Q: How does a binder get a grip on a sheet that exposes aromatic rings to water, with charged and polar groups all around them? That is the problem posed by this cold-shock protein from Bacillota.

The target sequence is: MDKYDLVDREFSGTVEWFNAEKGFGYIKADDGECCFVHFSNLIMDGFKCLKDGQRVVFEKSLDNRGLSVKDVRVMKS

The starting design, an 81-residue minibinder, is: SRQKDEEQYEHEKKQLKIFKNIFKKSGGKDPEIIQKIIDELKMFMDVLDVMKERMPDFKEKIEELRAEYEDFYNFLSKKLN

The two are predicted to dock like this:
Amino acid sequence: MDKYDLVDREFSGTVEWFNAEKGFGYIKADDGECCFVHFSNLIMDGFKCLKDGQRVVFEKSLDNRGLSVKDVRVMKS
Amino acid sequence: SRQKDEEQYEHEKKQLKIFKNIFKKSGGKDPEIIQKIIDELKMFMDVLDVMKERMPDFKEKIEELRAEYEDFYNFLSKKLN
Repeated sequence: MDKYDLVDREFSGTVEWFNAEKGFGYIKADDGECCFVHFSNLIMDGFKCLKDGQRVVFEKSLDNRGLSVKDVRVMKS
Repeated sequence: SRQKDEEQYEHEKKQLKIFKNIFKKSGGKDPEIIQKIIDELKMFMDVLDVMKERMPDFKEKIEELRAEYEDFYNFLSKKLN
């Protein structure tokens, strides 16, 4: 996937698991892709963490970690 | 599920290849790039440790992959002197 194909695209998915102590986890995107997430990629107030099963929206990016997520926000249910 | 566990394992297996390619494309001499890769390898070894606890059926595969991560980490650490 070309990085220019990712510009300004919004994706959604479900948090598979997130380890709050270590600050990382995995998201299963609705398009079927398995996406790694780090706490520094989260947009939220306070302590940055996710919970298993949370619905999220995010962007995908190609950086020095390969394909990763950014600007991850929890969806209101 | 076993399918989602396998997908996460394969993602981490691919990630190590990506780090090795980044190192090679950088020419292998840039200490800033080497240090960034070292930091990422250390984080992903922690990821593998968490995954090992979550995926008992993949424990041996994860241990083998972690050893590959650690080998590359040790190699890069020596290059920084």

A: It has to cover those rings while accommodating their polar neighbors. Here two binder helices lie across the target's Trp17, Phe24, Tyr26 and Phe36. All structures and binding effects discussed are predicted by computation, not measured.

Q: Each variant is compared with the best design so far, the incumbent. What does H11M do? The binder's His11, on the first helix, packs against the target's Tyr26 and hydrogen-bonds to it.

A: The modelled interface deteriorates. Methionine lies against Tyr26 and the target's Cys34, but the hydrogen bond is gone, and the added nonpolar contact apparently cannot compensate.

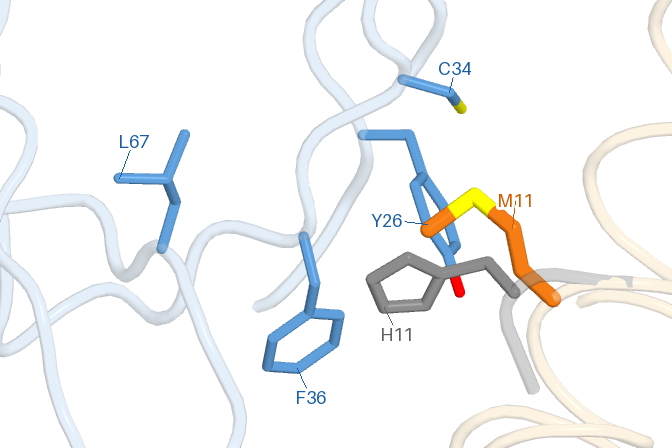
H11M beside the target's Tyr26, Cys34, Phe36 and Leu67, with the old side chain gray, the new one orange and target residues blue. Only one of the repeated predictions is pictured each time, with dashes for its possible hydrogen bonds; a bond that most other predictions lack is treated as absent in the text.

Q: And E7I? On the same helix, Glu7 forms a salt bridge with the target's Lys28.

A: The calculation disfavors it. Isoleucine touches the target's Cys34 but offers the lysine no opposite charge, probably a poor exchange.

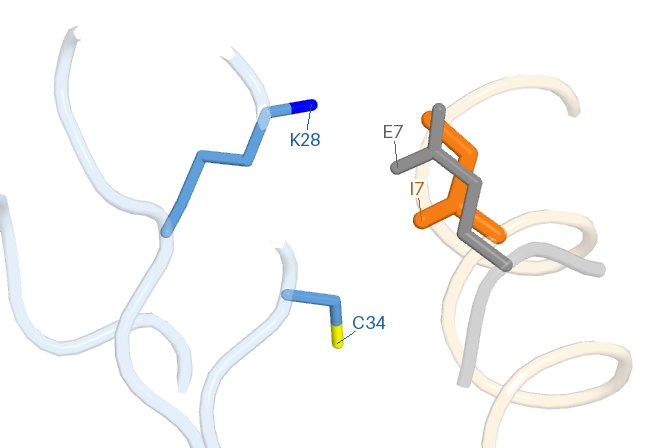
E7I with the target's Lys28 and Cys34.

Q: On the second helix, Asp46 rests against the target's Phe24. What about D46E?

A: The modelled interface is essentially unchanged, so the incumbent stays. Glutamate keeps both the charge and the Phe24 contact, suggesting room for either length.

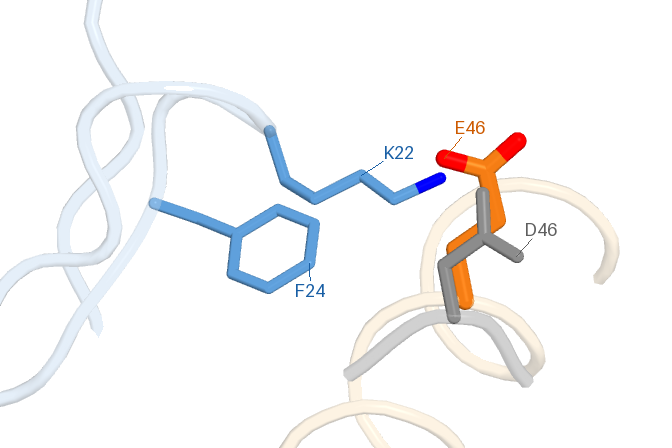
D46E near the target's Lys22 and Phe24.

Q: Phe19, on the first helix, only grazes the target's Arg65. How does F19M fare?

A: The calculation has no real preference, and Phe19 stays. Methionine makes no lasting target contact, and the binder's Ile22 loses touch with the target's Asn64. Both seem peripheral.

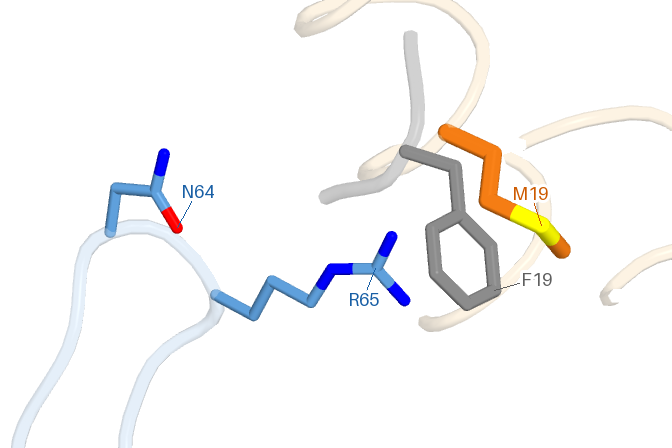
F19M near the target's Asn64 and Arg65.

Q: What if H11N replaces the histidine that packs and hydrogen-bonds with the target's Tyr26?

A: The modelled interface improves, and this variant becomes the incumbent. Asparagine keeps both interactions with Tyr26 and also meets the target's Leu67. A compact amide may fit better than the ring while supplying the hydrogen bond that methionine could not.

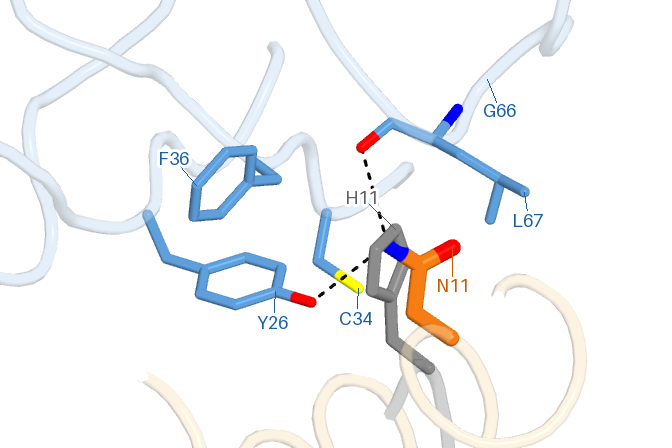
H11N among the target's Tyr26, Cys34, Phe36, Gly66 and Leu67.

Q: With Asn11 carried forward, what does V50D do? Val50, on the second helix, sits against the target's Trp17 and Phe24.

A: It is strongly disfavored, and the calculation finds no reliable binding arrangement. A carboxylate pressed against those rings would probably lose its water without gaining a charged partner.

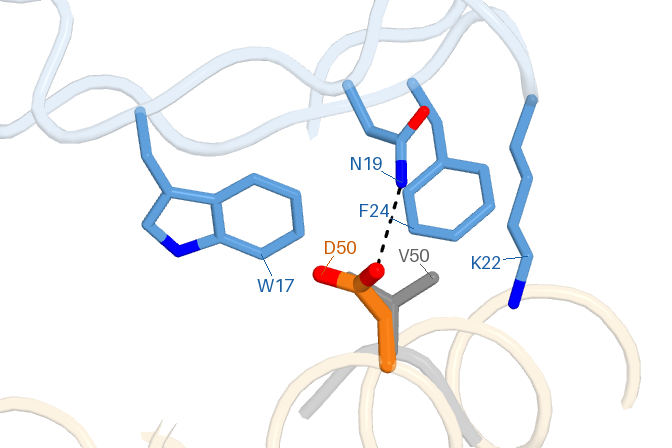
V50D with the target's Trp17, Asn19, Lys22 and Phe24.

Q: Gln8, on the first helix, hydrogen-bonds to the target's Trp17 and lies against Tyr26 and Cys34. What about Q8P?

A: The modelled interface deteriorates sharply, leaving the binder's placement uncertain. Proline has no side-chain group for that hydrogen bond and tends to disrupt helices; either could contribute.

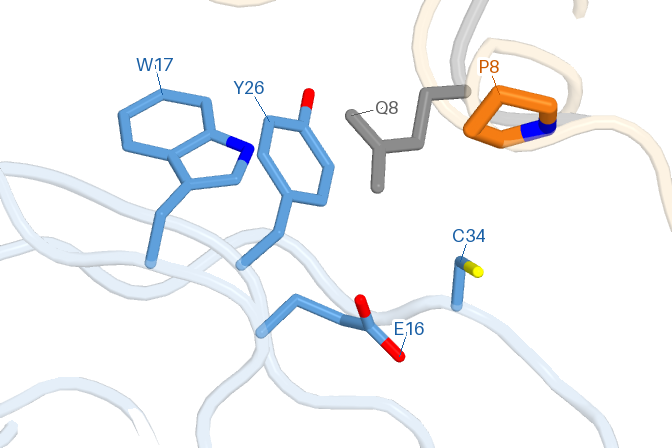
Q8P with the target's Glu16, Trp17, Tyr26 and Cys34.

Q: How does E7I fare with Asn11 present? Glu7 still pairs with the target's Lys28.

A: This time the calculation disfavors it heavily. Isoleucine again trades the salt bridge for contact with the target's Cys34, and a bridge gained between the binder's Arg54 and the target's Asp52 does not rescue it. The Lys28 pairing appears valuable in both backgrounds.

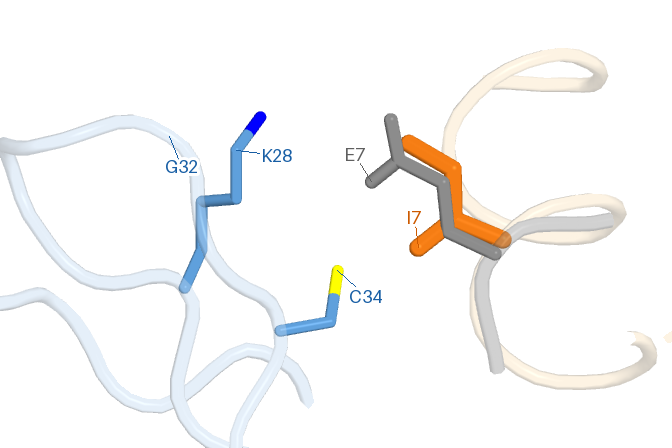
E7I beside the target's Lys28, Gly32 and Cys34.

Q: Near the start of that helix, Lys4 packs against the target's Glu16 and forms a salt bridge with it. What does K4Y do?

A: The modelled interface deteriorates. Tyrosine touches the target's Glu16, Lys28 and Cys34 and hydrogen-bonds to the backbone of Ile27 and Lys28. But the Glu16 bridge disappears, as does the binder's Glu7 bridge to Lys28. The charge pairs seem worth more than the broader contact.

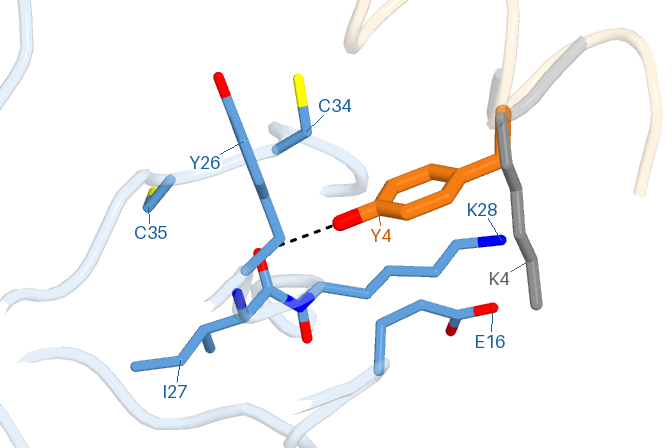
K4Y among the target's Glu16, Tyr26, Ile27, Lys28, Cys34 and Cys35.

Q: Arg54, on the second helix, lies against the target's Trp17. And R54V?

A: It is disfavored by a wide margin. Valine still touches Trp17, while the binder's Phe19 and Val50 gain contacts with the target's Arg65 and Asn19, respectively. The contacts alone don't explain the loss; arginine's long, positively charged side chain may suit the indole ring better.

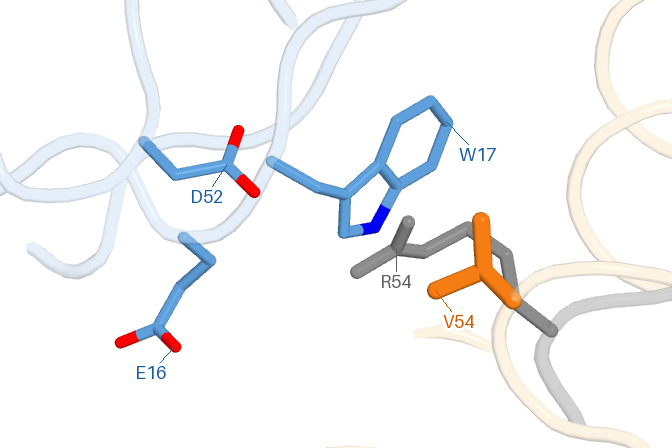
R54V with the target's Glu16, Trp17 and Asp52.

Q: Q8N shortens the glutamine that touches the target's Trp17, Tyr26 and Cys34. What follows?

A: A severe deterioration of the modelled interface, with no dependable placement. The amide remains but may no longer reach Trp17, and asparagine is less comfortable in helices. Together with proline, this suggests that both reach and helix geometry matter here.

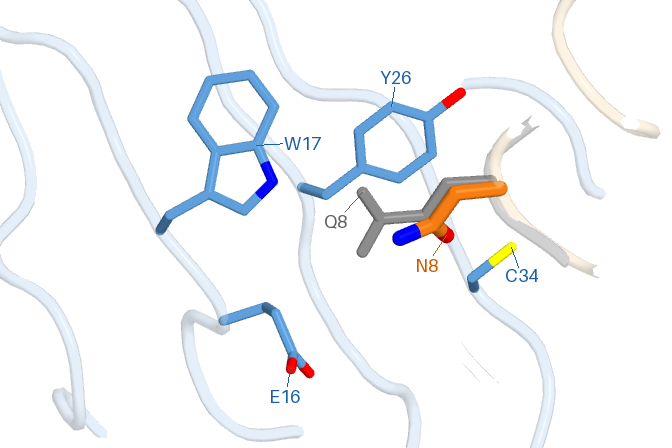
Q8N laid onto the earlier design's pose, with the target's Glu16, Trp17, Tyr26 and Cys34.

Q: Val47, on the second helix, nestles against the target's Phe24 and Phe36. How does V47Q fare?

A: The calculation strongly disfavors it and cannot place the binder with confidence. Glutamine is probably too long, too polar or both for a spot against these rings.

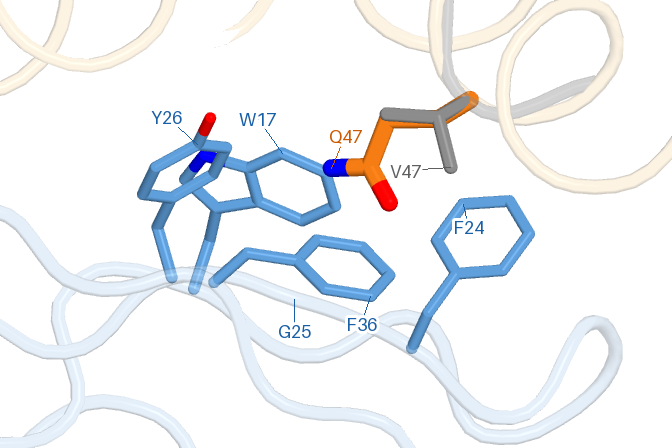
V47Q laid onto the earlier design's pose, with the target's Trp17, Phe24, Gly25, Tyr26 and Phe36.

Q: What about R54W, which puts an indole where arginine meets the target's Trp17?

A: The modelled interface deteriorates greatly, and no trustworthy arrangement emerges. Like valine, tryptophan lacks arginine's charge and flexible reach, so a nonpolar surface alone seems insufficient.

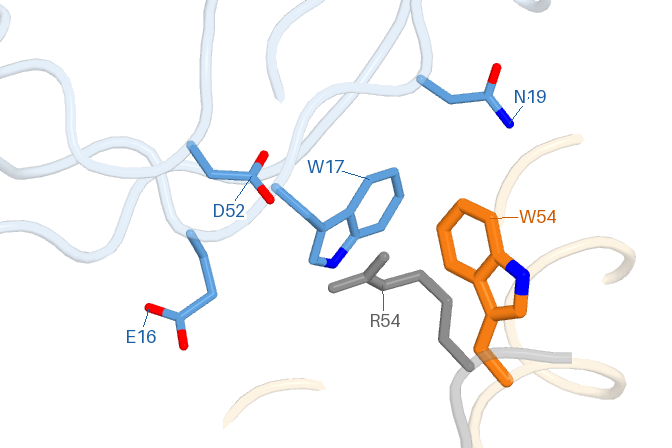
R54W near the target's Glu16, Trp17, Asn19 and Asp52.

Q: Met43, also on the second helix, contacts the target's Phe36 and His38. What does M43V do?

A: It is heavily disfavored, with the docking left uncertain. Short, branched valine probably cannot span those rings as a flexible methionine does.

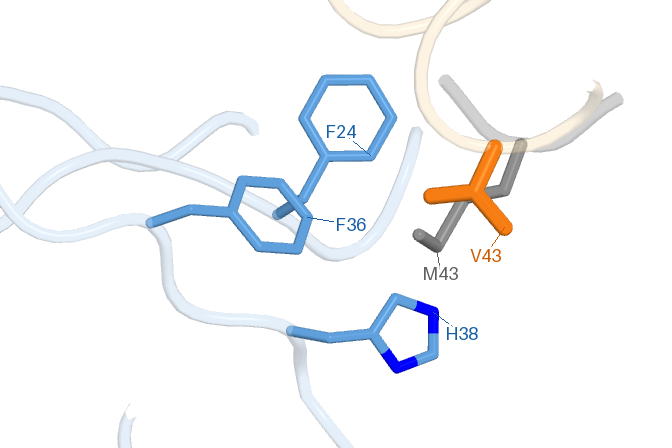
M43V with the target's Phe24, Phe36 and His38.

Q: Its neighbor Phe44 packs against the target's Phe36. What happens with F44Q?

A: The modelled interface deteriorates. Glutamine hardly reaches Phe36, although the binder's Arg54 gains a salt bridge to the target's Asp52. Losing the contact between rings is the likely cost.

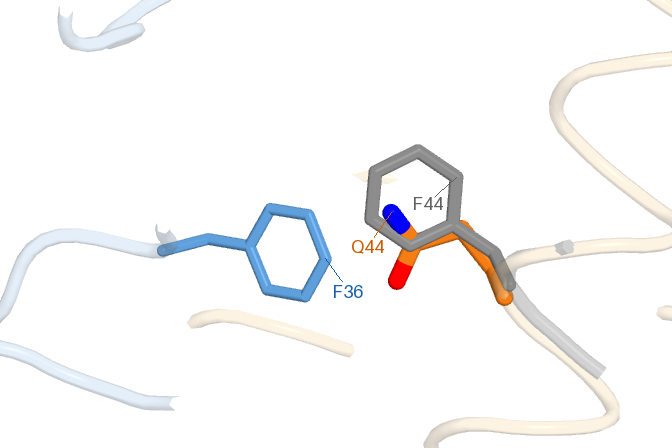
F44Q beside the target's Phe36.

Q: And F44Y, adding a hydroxyl to that ring against the target's Phe36?

A: The calculation disfavors it strongly. Tyrosine keeps the Phe36 contact and the binder's Val50 picks up the target's Asn19, but the binder's Met43 loses the target's His38. The hydroxyl may disturb a close fit; neither replacement bearing a polar group matches phenylalanine.

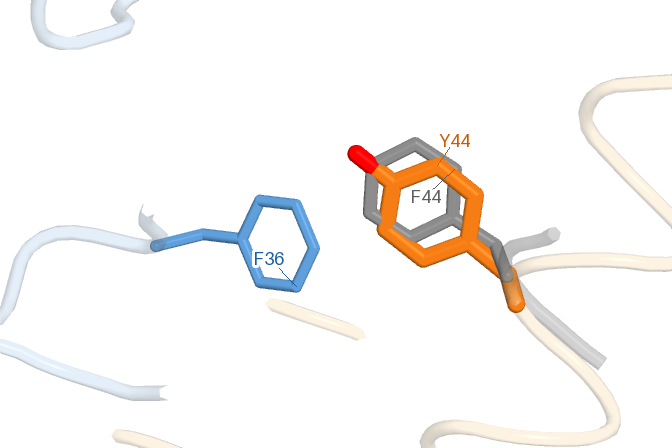
F44Y beside the target's Phe36.

Q: V47S puts a smaller side chain where valine meets the target's Phe24 and Phe36. What is the result?

A: The modelled interface deteriorates drastically, with no convincing placement. Since small serine and larger glutamine are both disfavored, this position probably needs nonpolar character at about valine's size.

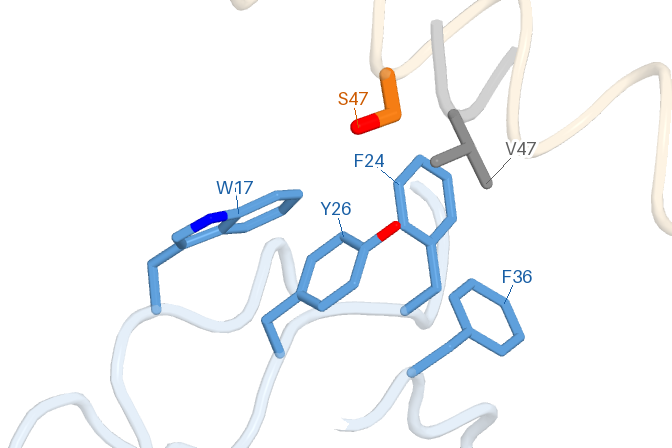
V47S with the target's Trp17, Phe24, Tyr26 and Phe36.

Q: Asn21, on the first helix, has no persistent contact with the target. What does N21E do?

A: The calculation favors it, making this variant the incumbent. Glutamate forms a salt bridge with the target's Arg65. Its added length and negative charge probably let it engage that loop from the edge of the interface.

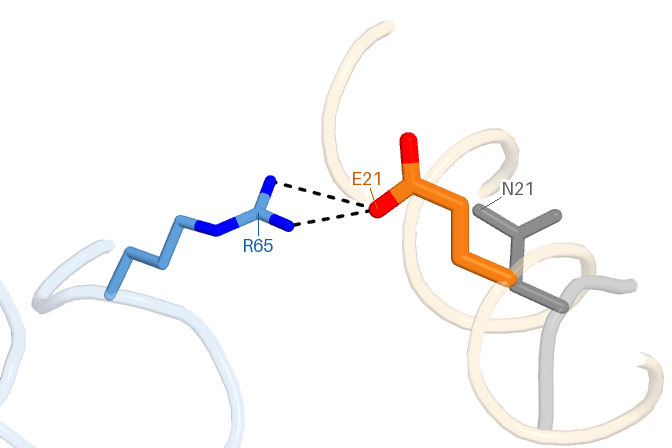
N21E with the target's Arg65.

Q: Which design comes out best overall?

A: The one carrying H11N+N21E. Its modelled interface is greatly improved over the start and is predicted with confidence. In it, Asn11 also touches the target's Cys34 and hydrogen-bonds to the backbone of Leu67.

Its sequence is: SRQKDEEQYENEKKQLKIFKEIFKKSGGKDPEIIQKIIDELKMFMDVLDVMKERMPDFKEKIEELRAEYEDFYNFLSKKLN

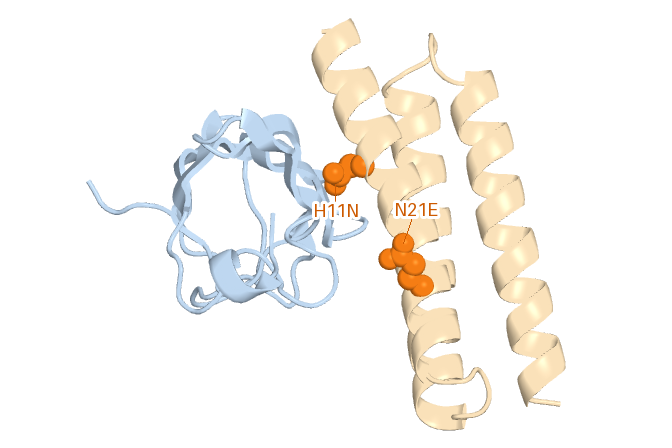
The whole final complex, target pale blue and binder pale orange, with the side chains that differ from the start as orange spheres.

Q: So what does this target want from a binder?

A: The predictions favor a closely fitted nonpolar patch on the binder's second helix: a long, flexible Met43 against the target's Phe36 and His38, a plain aromatic Phe44 against Phe36, and compact Val47 and Val50 covering Phe24, Phe36 and Trp17. The binder's Arg54 is preferred beside Trp17, while position 46 accepts either acidic residue.

On the first helix, they favor amides of the appropriate length, with Gln8 hydrogen-bonding to the target's Trp17 and Asn11 to its Tyr26. Around these they favor complementary charges: the binder's Lys4, Glu7 and Glu21 opposite the target's Glu16, Lys28 and Arg65, respectively.

They argue against putting polar groups in the nonpolar patch, shortening Gln8 or Met43, placing proline at position 8, making position 54 nonpolar, and trading a salt bridge or the Tyr26 hydrogen bond for extra packing.